# An antibody against an ACT domain-containing protein

The binder covers a surface built from both ends of the target chain. Near the N-terminus, a strand runs into an acidic loop. Near the C-terminus, a helix leads into a tail with an arginine and two hydrophobic residues. The target is an ACT domain-containing protein from a Desulfobacteraceae bacterium, possibly just one domain of it, and the binder is an antibody Fv.

Target sequence: MKLELLDDTFTIHRLSPSAKIPDEIFGEAFFSIVKTDEELSIVCRNSLTLNSERCHQGWSCIKVSGPLELNTVGILAKLSKVLADAHISIFSISTYDTDYVLVKADKATDALSALNDAGFRFI

Starting antibody: VH: QVQLVESGGGVVQPGRSLRLSCAASGFTFSDYRMHWVRQAPGKGLEWVAVISRYGDEKYYTDSVKGRFTISRDNSKNTLYLQMNTLRAEDTAVYYCARSNTGTPTIGLSTLPVWGKGTTVTVSS VL: DIQMTQSPSSLSASVGDRVTITCRASQSKVLSLNWYQQKPGKAPKLLIYAYDILHSGVPSRFSGSGSGTDFTLTISSLQPEDFATYYCQQVGLNSSTFGGGTKVEIK

The predicted pose of the binder on its target:
Amino acid sequence: MKLELLDDTFTIHRLSPSAKIPDEIFGEAFFSIVKTDEELSIVCRNSLTLNSERCHQGWSCIKVSGPLELNTVGILAKLSKVLADAHISIFSISTYDTDYVLVKADKATDALSALNDAGFRFI
Amino acid sequence: QVQLVESGGGVVQPGRSLRLSCAASGFTFSDYRMHWVRQAPGKGLEWVAVISRYGDEKYYTDSVKGRFTISRDNSKNTLYLQMNTLRAEDTAVYYCARSNTGTPTIGLSTLPVWGKGTTVTVSS
Amino acid sequence: DIQMTQSPSSLSASVGDRVTITCRASQSKVLSLNWYQQKPGKAPKLLIYAYDILHSGVPSRFSGSGSGTDFTLTISSLQPEDFATYYCQQVGLNSSTFGGGTKVEIK
Repeated sequence: MKLELLDDTFTIHRLSPSAKIPDEIFGEAFFSIVKTDEELSIVCRNSLTLNSERCHQGWSCIKVSGPLELNTVGILAKLSKVLADAHISIFSISTYDTDYVLVKADKATDALSALNDAGFRFI
Repeated sequence: QVQLVESGGGVVQPGRSLRLSCAASGFTFSDYRMHWVRQAPGKGLEWVAVISRYGDEKYYTDSVKGRFTISRDNSKNTLYLQMNTLRAEDTAVYYCARSNTGTPTIGLSTLPVWGKGTTVTVSS
Repeated sequence: DIQMTQSPSSLSASVGDRVTITCRASQSKVLSLNWYQQKPGKAPKLLIYAYDILHSGVPSRFSGSGSGTDFTLTISSLQPEDFATYYCQQVGLNSSTFGGGTKVEIK
């Protein structure tokens, strides 16, 4: 299974569920915006400044390559187990086409190595 | 027609400075990490430096840290290498190189696109 | 830093021979490994990336293998255009290291 590493590092922001989404996010090549009744969760490039209630900076993003069918089973589970066995915390984002897994940037080399050893191939 | 063209090489004395340029064309320059790789006469390849697409992250091989600065001007599609305090061991052909994938998935340093190189000679 | 030891430093072979070139990493944490071909006076040409994936346009006689610390480039049947110097490249997150090169010469 092929994986890719995104070039940037990212910040995970928590905002009020009623907060306005800053327009500059929509110009970015990768971002995630998830809203619930309880929070507005935004993932974006580290160097973008957001007025968030709390944030966790310094995440690297691993992408599962290629479009996945929605009925594909166990891909995120396999990734998560490898990283859990290596004691690496994750933040996952699923899209229509695939999954993205964020790991702390200072753990990124260990994460890539663990996934490589488990038979995943970074391209 | 993806193309990288280096310039700015020459003969300089030890301790002096030199600035290399790499003009890029045929692709969206600001989507790619860019690299410098050098090769001393009769020797192998040595990776020198990489710069992120916005220029905010820069990494160097140990032997050039503190002496060389990689930079880019995305409005001019140009990559630079400022080489200060040059030493005889910096004598090499310097290649500009581009990664195999562009934003957002630039992770690893696979280099399918290379320039022709520019020669730097450091001698007294 | 991961050091790459490439062997042999040179070899002589005839057209049609099977040629094997090895790289050994000083540590087992190689994140990826590439192979390049370089002819005199020319820039390097990517052959293989991610251990064993052929770059577009590279003939199938080239193959890569290996894991951990030991990696191999194989040319199954050497052709006249394959006389060149070959380099491995270990890839880290934000840096990389090339092997010392293997010159393949005509016997």

All structures and binding effects here are computed predictions, and none has been measured. Residues are numbered sequentially along each chain, without an antibody numbering scheme. Each mutant is made from and compared with the parent, meaning the best design so far.

## The C-terminal helix and the acidic loop

The first mutant has isoleucine in place of light-chain Leu31, a CDR-L1 residue that rests on Leu112 and Ser113 of the target. The swap is computed to be unfavorable. Ile31 keeps Leu112 but loses Ser113, which suggests that branching close to the backbone fits this spot less well.

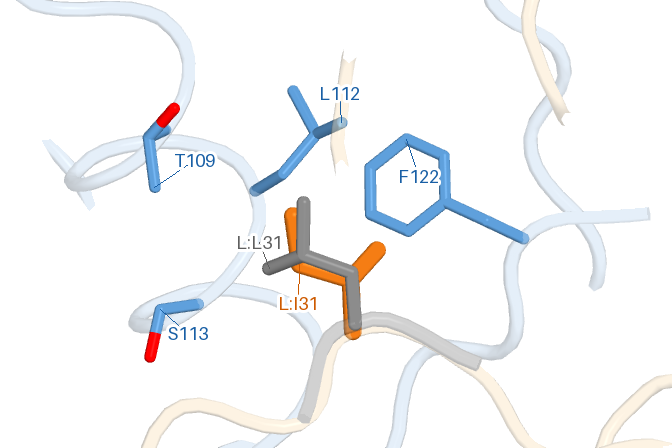
Isoleucine (orange) in place of light-chain Leu31 (gray), with target Thr109, Leu112, Ser113 and Phe122 in blue. These views use one predicted model apiece and draw its polar contacts as dashes; the text counts only contacts that most of the models share.

Next come arginine in place of heavy-chain Ser52, in CDR-H2, and asparagine in place of light-chain Ser28, in CDR-L1. Neither serine has a steady target contact. Together the swaps are computed to be unfavorable. Arg52 forms a salt bridge with target Asp7 and hydrogen bonds to its backbone and to Thr9, while Asn28 only grazes Asp117. However, heavy-chain Arg53 and Pro104 lose their bonds to Asp7, so the new contacts may merely displace existing ones.

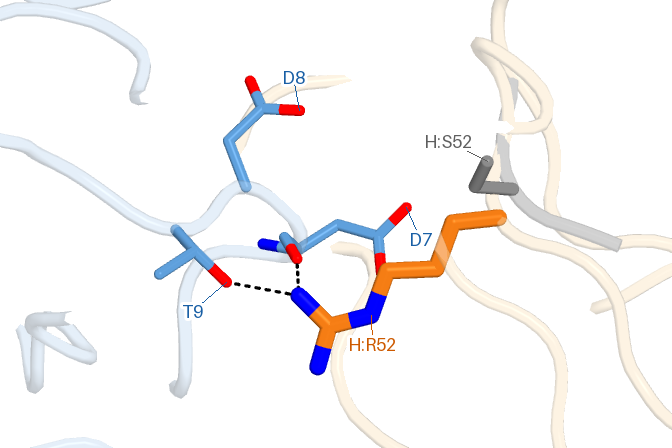
Arginine in place of heavy-chain Ser52, with target Asp7, Asp8 and Thr9.

## The N-terminal strand and the C-terminal tail

Another mutant puts arginine in place of heavy-chain Ile106, in CDR-H3, and aspartate in place of light-chain Tyr51, in CDR-L2. The isoleucine lies against target Asp7, and the tyrosine hydrogen-bonds to target Asn116. This pair is computed to be favorable and becomes the parent. Arg106 packs against Leu5 and Asp7 and makes a backbone-to-backbone hydrogen bond with Leu5. Asp51 forms a salt bridge with target Arg121, and the backbone of light-chain Val30 switches from Asn116 to that same arginine. Either the backbone pairing or the charge match could account for the gain.

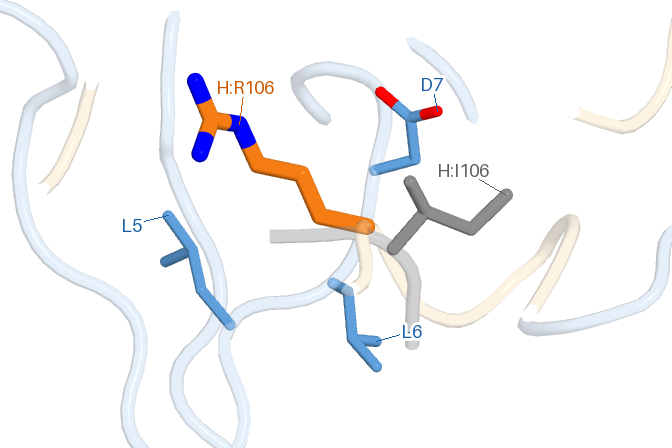
Arginine in place of heavy-chain Ile106, with target Leu5, Leu6 and Asp7.

Tyrosine in place of heavy-chain Arg33, in CDR-H1, is then paired with glutamate in place of light-chain Asp52, in CDR-L2. The old residues form salt bridges with target Asp7 and Lys2, respectively. The computed effect is neutral, and the parent stays. Glu52 preserves the bridge to Lys2, whereas Tyr33 hardly reaches Asp7. The antibody shifts, gaining light-chain contacts and losing some from CDR-H3, and these changes may cancel.

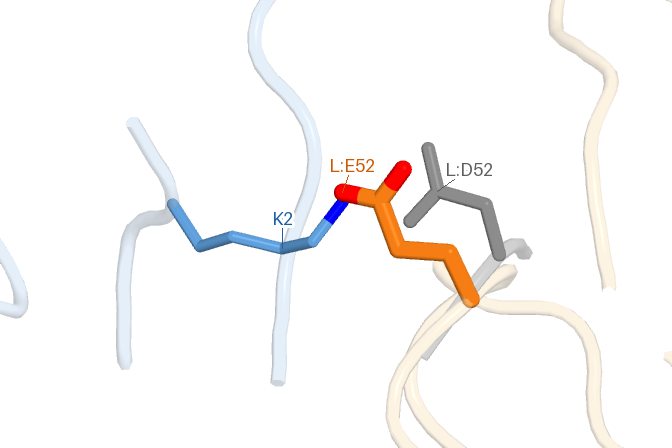
Glutamate in place of light-chain Asp52, with target Lys2.

## CDR-H2 and the light-chain loops

Arginine in place of heavy-chain Ser52 and asparagine in place of light-chain Ser28 now return on the current parent. Ser52 still has no steady partner, but the Ser28 backbone hydrogen-bonds to target Asn116. Here the combination is computed to be favorable, and it is carried forward. Arg52 lies against Asp7, and Asn28 retains the backbone bond. In a shifted pose, heavy-chain Tyr54 bonds to target Asp8 and light-chain Asp51 gains a salt bridge to Lys2. Heavy-chain Arg53 and Pro104 again lose their bonds to Asp7. The reversal suggests that these swaps depend on how the rest of the antibody sits.

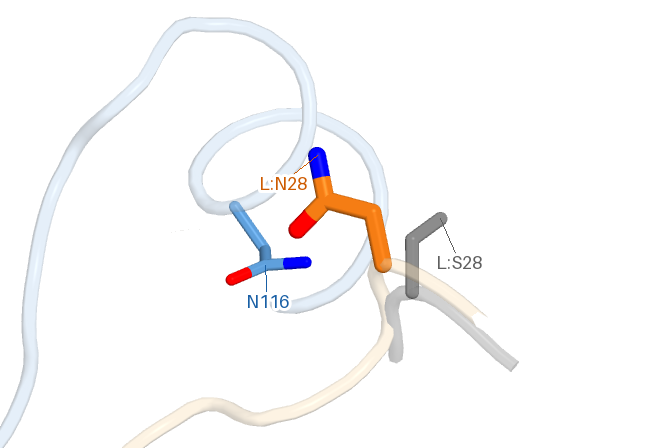
Asparagine in place of light-chain Ser28, with target Asn116.

The following mutant has lysine in place of heavy-chain Arg52, which rests on target Asp7, and alanine in place of heavy-chain Gly102, which brushes target Glu4 and Leu5. The result is computed to be unfavorable. Lys52 still touches Asp7 and bonds to its backbone, but Ala102 has no steady contact. The pose moves, breaking the Tyr54–Asp8 and Asp51–Lys2 links between antibody and target. Lysine's smaller charged group or reduced freedom in CDR-H3 could be responsible.

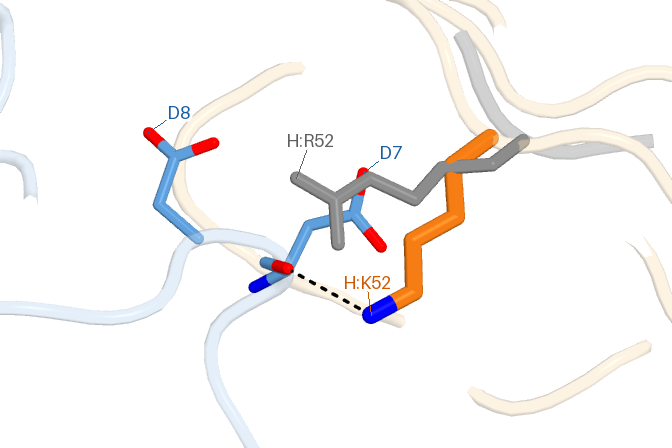
Lysine in place of heavy-chain Arg52, with target Asp7 and Asp8.

Isoleucine in place of the same heavy-chain Arg52 comes with glycine in place of light-chain Asp51, which bridges to target Lys2 and Arg121. This mutant is computed to be strongly unfavorable. Ile52 scarcely touches Asp7 and Asp8, and Gly51 has no steady partner. As the pose shifts, CDR-L1 also loses backbone bonds to Asn116 and Arg121. Removing a complementary charge from each side of the interface probably explains the large drop, though the two costs cannot be separated.

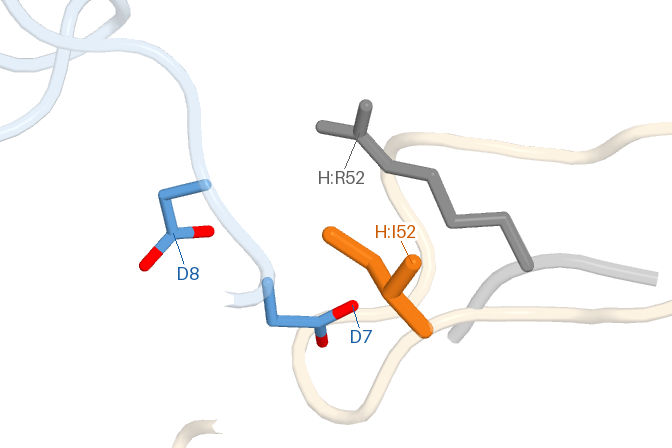
Isoleucine in place of heavy-chain Arg52, with target Asp7 and Asp8.

Two light-chain swaps follow: proline in place of Ala50, in CDR-L2, and glycine in place of Asn94, in CDR-L3. Ala50 packs against target Lys2 and Ile123 and bonds to Lys2 through its backbone, while Asn94 skims target Thr109. The computed effect is strongly unfavorable. Pro50 keeps the packing and adds Phe122, but the hydrogen bond disappears, and Gly94 has no steady contact. Proline may distort the backbone that supports the neighboring aspartates, although glycine could also loosen CDR-L3.

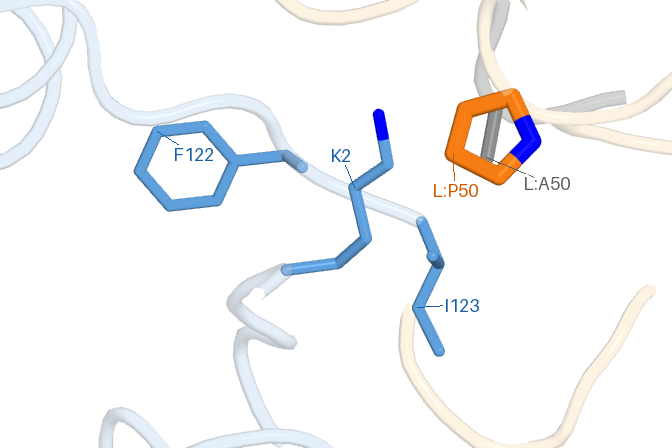
Proline in place of light-chain Ala50, with target Lys2, Phe122 and Ile123.

Leucine in place of heavy-chain Thr101, which just reaches target Glu4, is combined with glutamate in place of light-chain Leu31. In this parent, Leu31 lies against target Asn116 and Phe122 and makes backbone bonds to Arg121 and Phe122. These swaps are computed to be unfavorable. Leu101 finds no steady partner. Glu31 keeps its contacts with Phe122 but loses those with Asn116 and Arg121 and sits against Leu112. A charge between two hydrophobic side chains is a plausible cost.

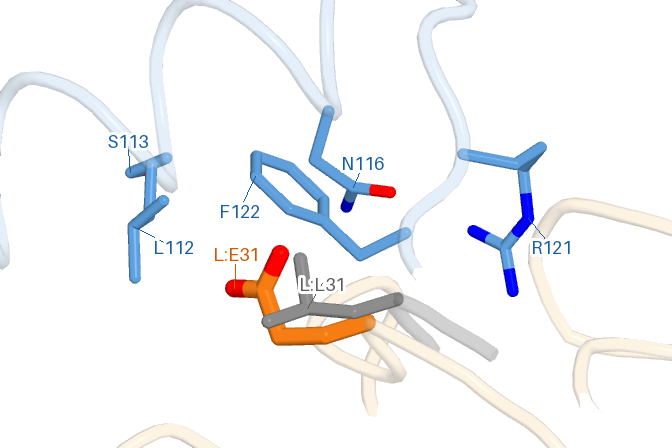
Glutamate in place of light-chain Leu31, with target Leu112, Ser113, Asn116, Arg121 and Phe122.

The next mutant carries leucine in place of heavy-chain Arg53 and histidine in place of light-chain Tyr49, a framework residue. The arginine lightly touches target Asp7 and Asp8, and the tyrosine grazes target Ile123. The change is computed to be unfavorable. Leu53 only brushes Asp7, His49 has no steady contact, and the Tyr54–Asp8 and Asp51–Lys2 links are lost. Even residues with little direct contact may help to position their neighbors.

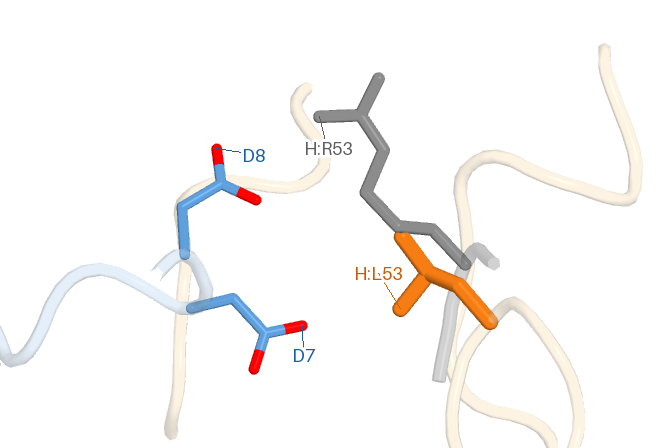
Leucine in place of heavy-chain Arg53, with target Asp7 and Asp8.

## The heavy chain along the strand and acidic loop

Tyrosine in place of heavy-chain Thr105 changes a CDR-H3 residue that makes only glancing contact with target Leu5. This single swap is computed to be favorable and yields a new parent. Tyr105 packs against target Glu4 and Leu6 and hydrogen-bonds to Lys63. Heavy-chain Arg53 and Pro104 regain their bonds to Asp7, although light-chain Asp51 lets go of Lys2. The ring probably covers surface that threonine leaves open, while its hydroxyl reaches a polar partner.

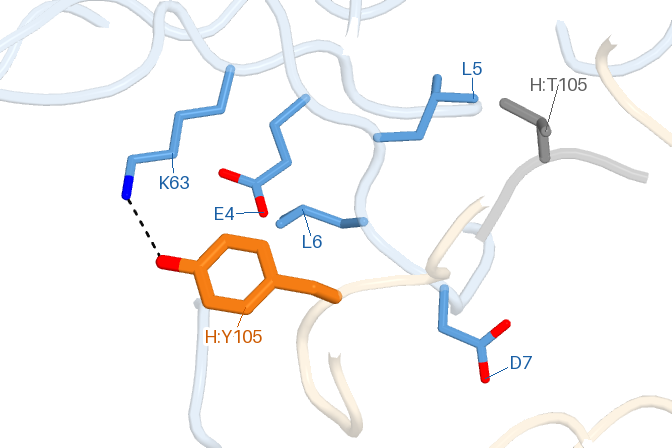
Tyrosine in place of heavy-chain Thr105, with the old binder overlaid on the new pose, near target Glu4, Leu5, Leu6, Asp7 and Lys63.

Glutamate in place of heavy-chain Arg33 reverses the charge of a residue that bridges to target Asp7. The swap is computed to be neutral and is not kept. Glu33 has no steady contact, and heavy-chain Arg52 and Tyr54 lose their bonds to Asp8. The contacts do not explain this tolerance, but it agrees with the earlier Tyr33 mutant in suggesting that this salt bridge is dispensable.

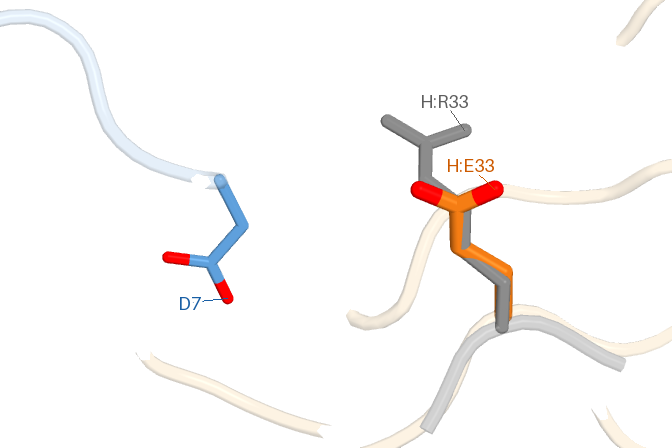
Glutamate in place of heavy-chain Arg33, with target Asp7.

## The light chain along the helix and tail

The light chain next receives tyrosine in place of Leu33, which brushes target Arg121, and histidine in place of Asp51, which forms a salt bridge with it. The pair is computed to be unfavorable. Tyr33 has no steady contact, His51 merely rests against Arg121, and CDR-H2 loses several bonds to the acidic loop. As with the Gly51 mutant, the missing negative charge is a likely contributor, though the accompanying swap may matter too.

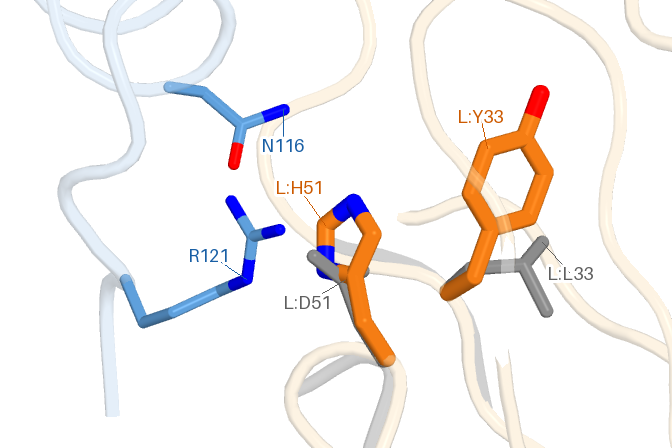
Histidine in place of light-chain Asp51 and tyrosine in place of Leu33, with the old binder overlaid on the new pose, near target Asn116 and Arg121.

Isoleucine in place of light-chain Leu31 is revisited, with the leucine now touching target Leu112, Asn116 and Phe122 and pairing with the Phe122 backbone. Once more the swap is computed to be unfavorable. Ile31 keeps the hydrophobic contacts but loses Asn116 and the backbone bond. Two different parents thus point to leucine's shape mattering beyond its hydrophobicity.

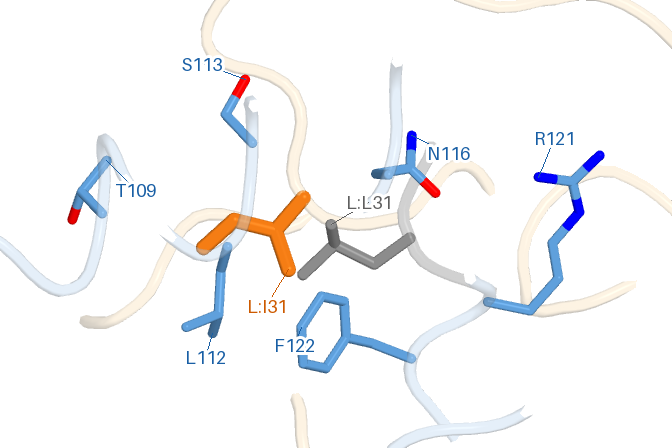
Isoleucine in place of light-chain Leu31, with target Thr109, Leu112, Ser113, Asn116, Arg121 and Phe122.

Methionine in place of light-chain Leu93 alters a CDR-L3 residue that rests on target Leu112. Its computed effect is neutral, so the parent stands. Met93 keeps Leu112 and also reaches Ala108 and Thr109. The added contact may be offset by the cost of holding a more flexible side chain still.

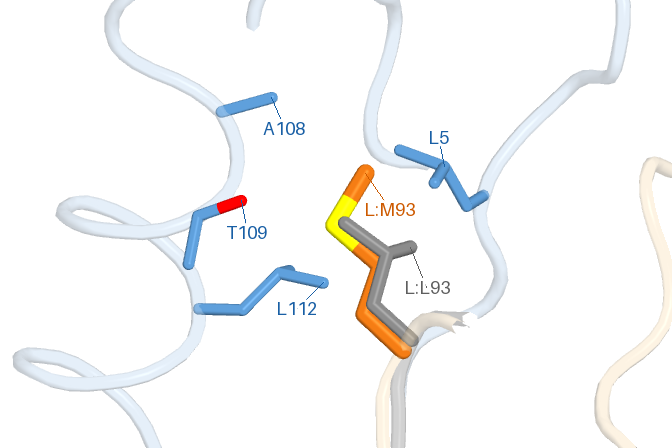
Methionine in place of light-chain Leu93, with target Leu5, Ala108, Thr109 and Leu112.

## What this surface wants from a binder

The best design is the Tyr105 mutant, which carries heavy-chain Arg52, Tyr105 and Arg106 with light-chain Asn28 and Asp51. It is computed to be far more favorable than the starting antibody, and its interface is predicted with confidence.

Final antibody: VH: QVQLVESGGGVVQPGRSLRLSCAASGFTFSDYRMHWVRQAPGKGLEWVAVIRRYGDEKYYTDSVKGRFTISRDNSKNTLYLQMNTLRAEDTAVYYCARSNTGTPYRGLSTLPVWGKGTTVTVSS VL: DIQMTQSPSSLSASVGDRVTITCRASQNKVLSLNWYQQKPGKAPKLLIYADDILHSGVPSRFSGSGSGTDFTLTISSLQPEDFATYYCQQVGLNSSTFGGGTKVEIK

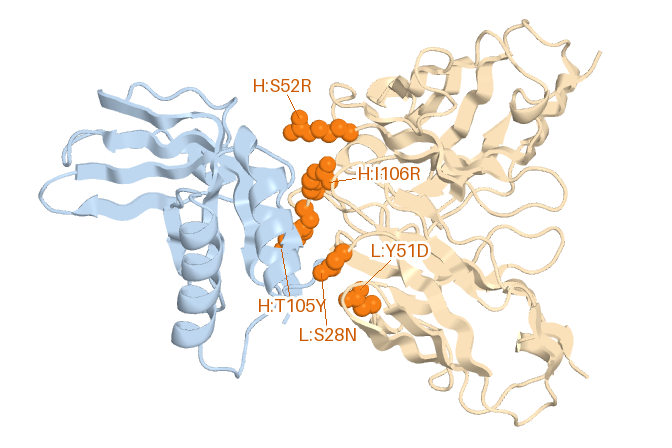
The final complex, with the target pale blue, the binder pale orange and side chains that differ from the start shown as orange spheres.

On the heavy chain, the predictions favor arginines at 52 and 53 facing target Asp7 and Asp8, with Arg52 now bridging to both, although its value depends on the parent. They also favor tyrosine at 105, lying over Glu4 and Leu6 and reaching Lys63, and arginine at 106, whose backbone pairs with Leu5.

On the light chain, they favor acidic residues at 51 and 52 facing target Arg121 and Lys2, alanine at 50, and asparagine at 28 beside Asn116. Position 31 prefers leucine, nestled against Leu112 and Phe122 with its backbone bonded to the tail. Of these preferences, only Tyr105 and Leu31 rest on single swaps.

The predictions argue against isoleucine at light-chain 31 and, from paired swaps, against glutamate there, proline at light-chain 50, and removing the charge at light-chain 51 or heavy-chain 52 and 53. Heavy-chain 33 and light-chain 93 tolerate the swaps tried, without a predicted gain.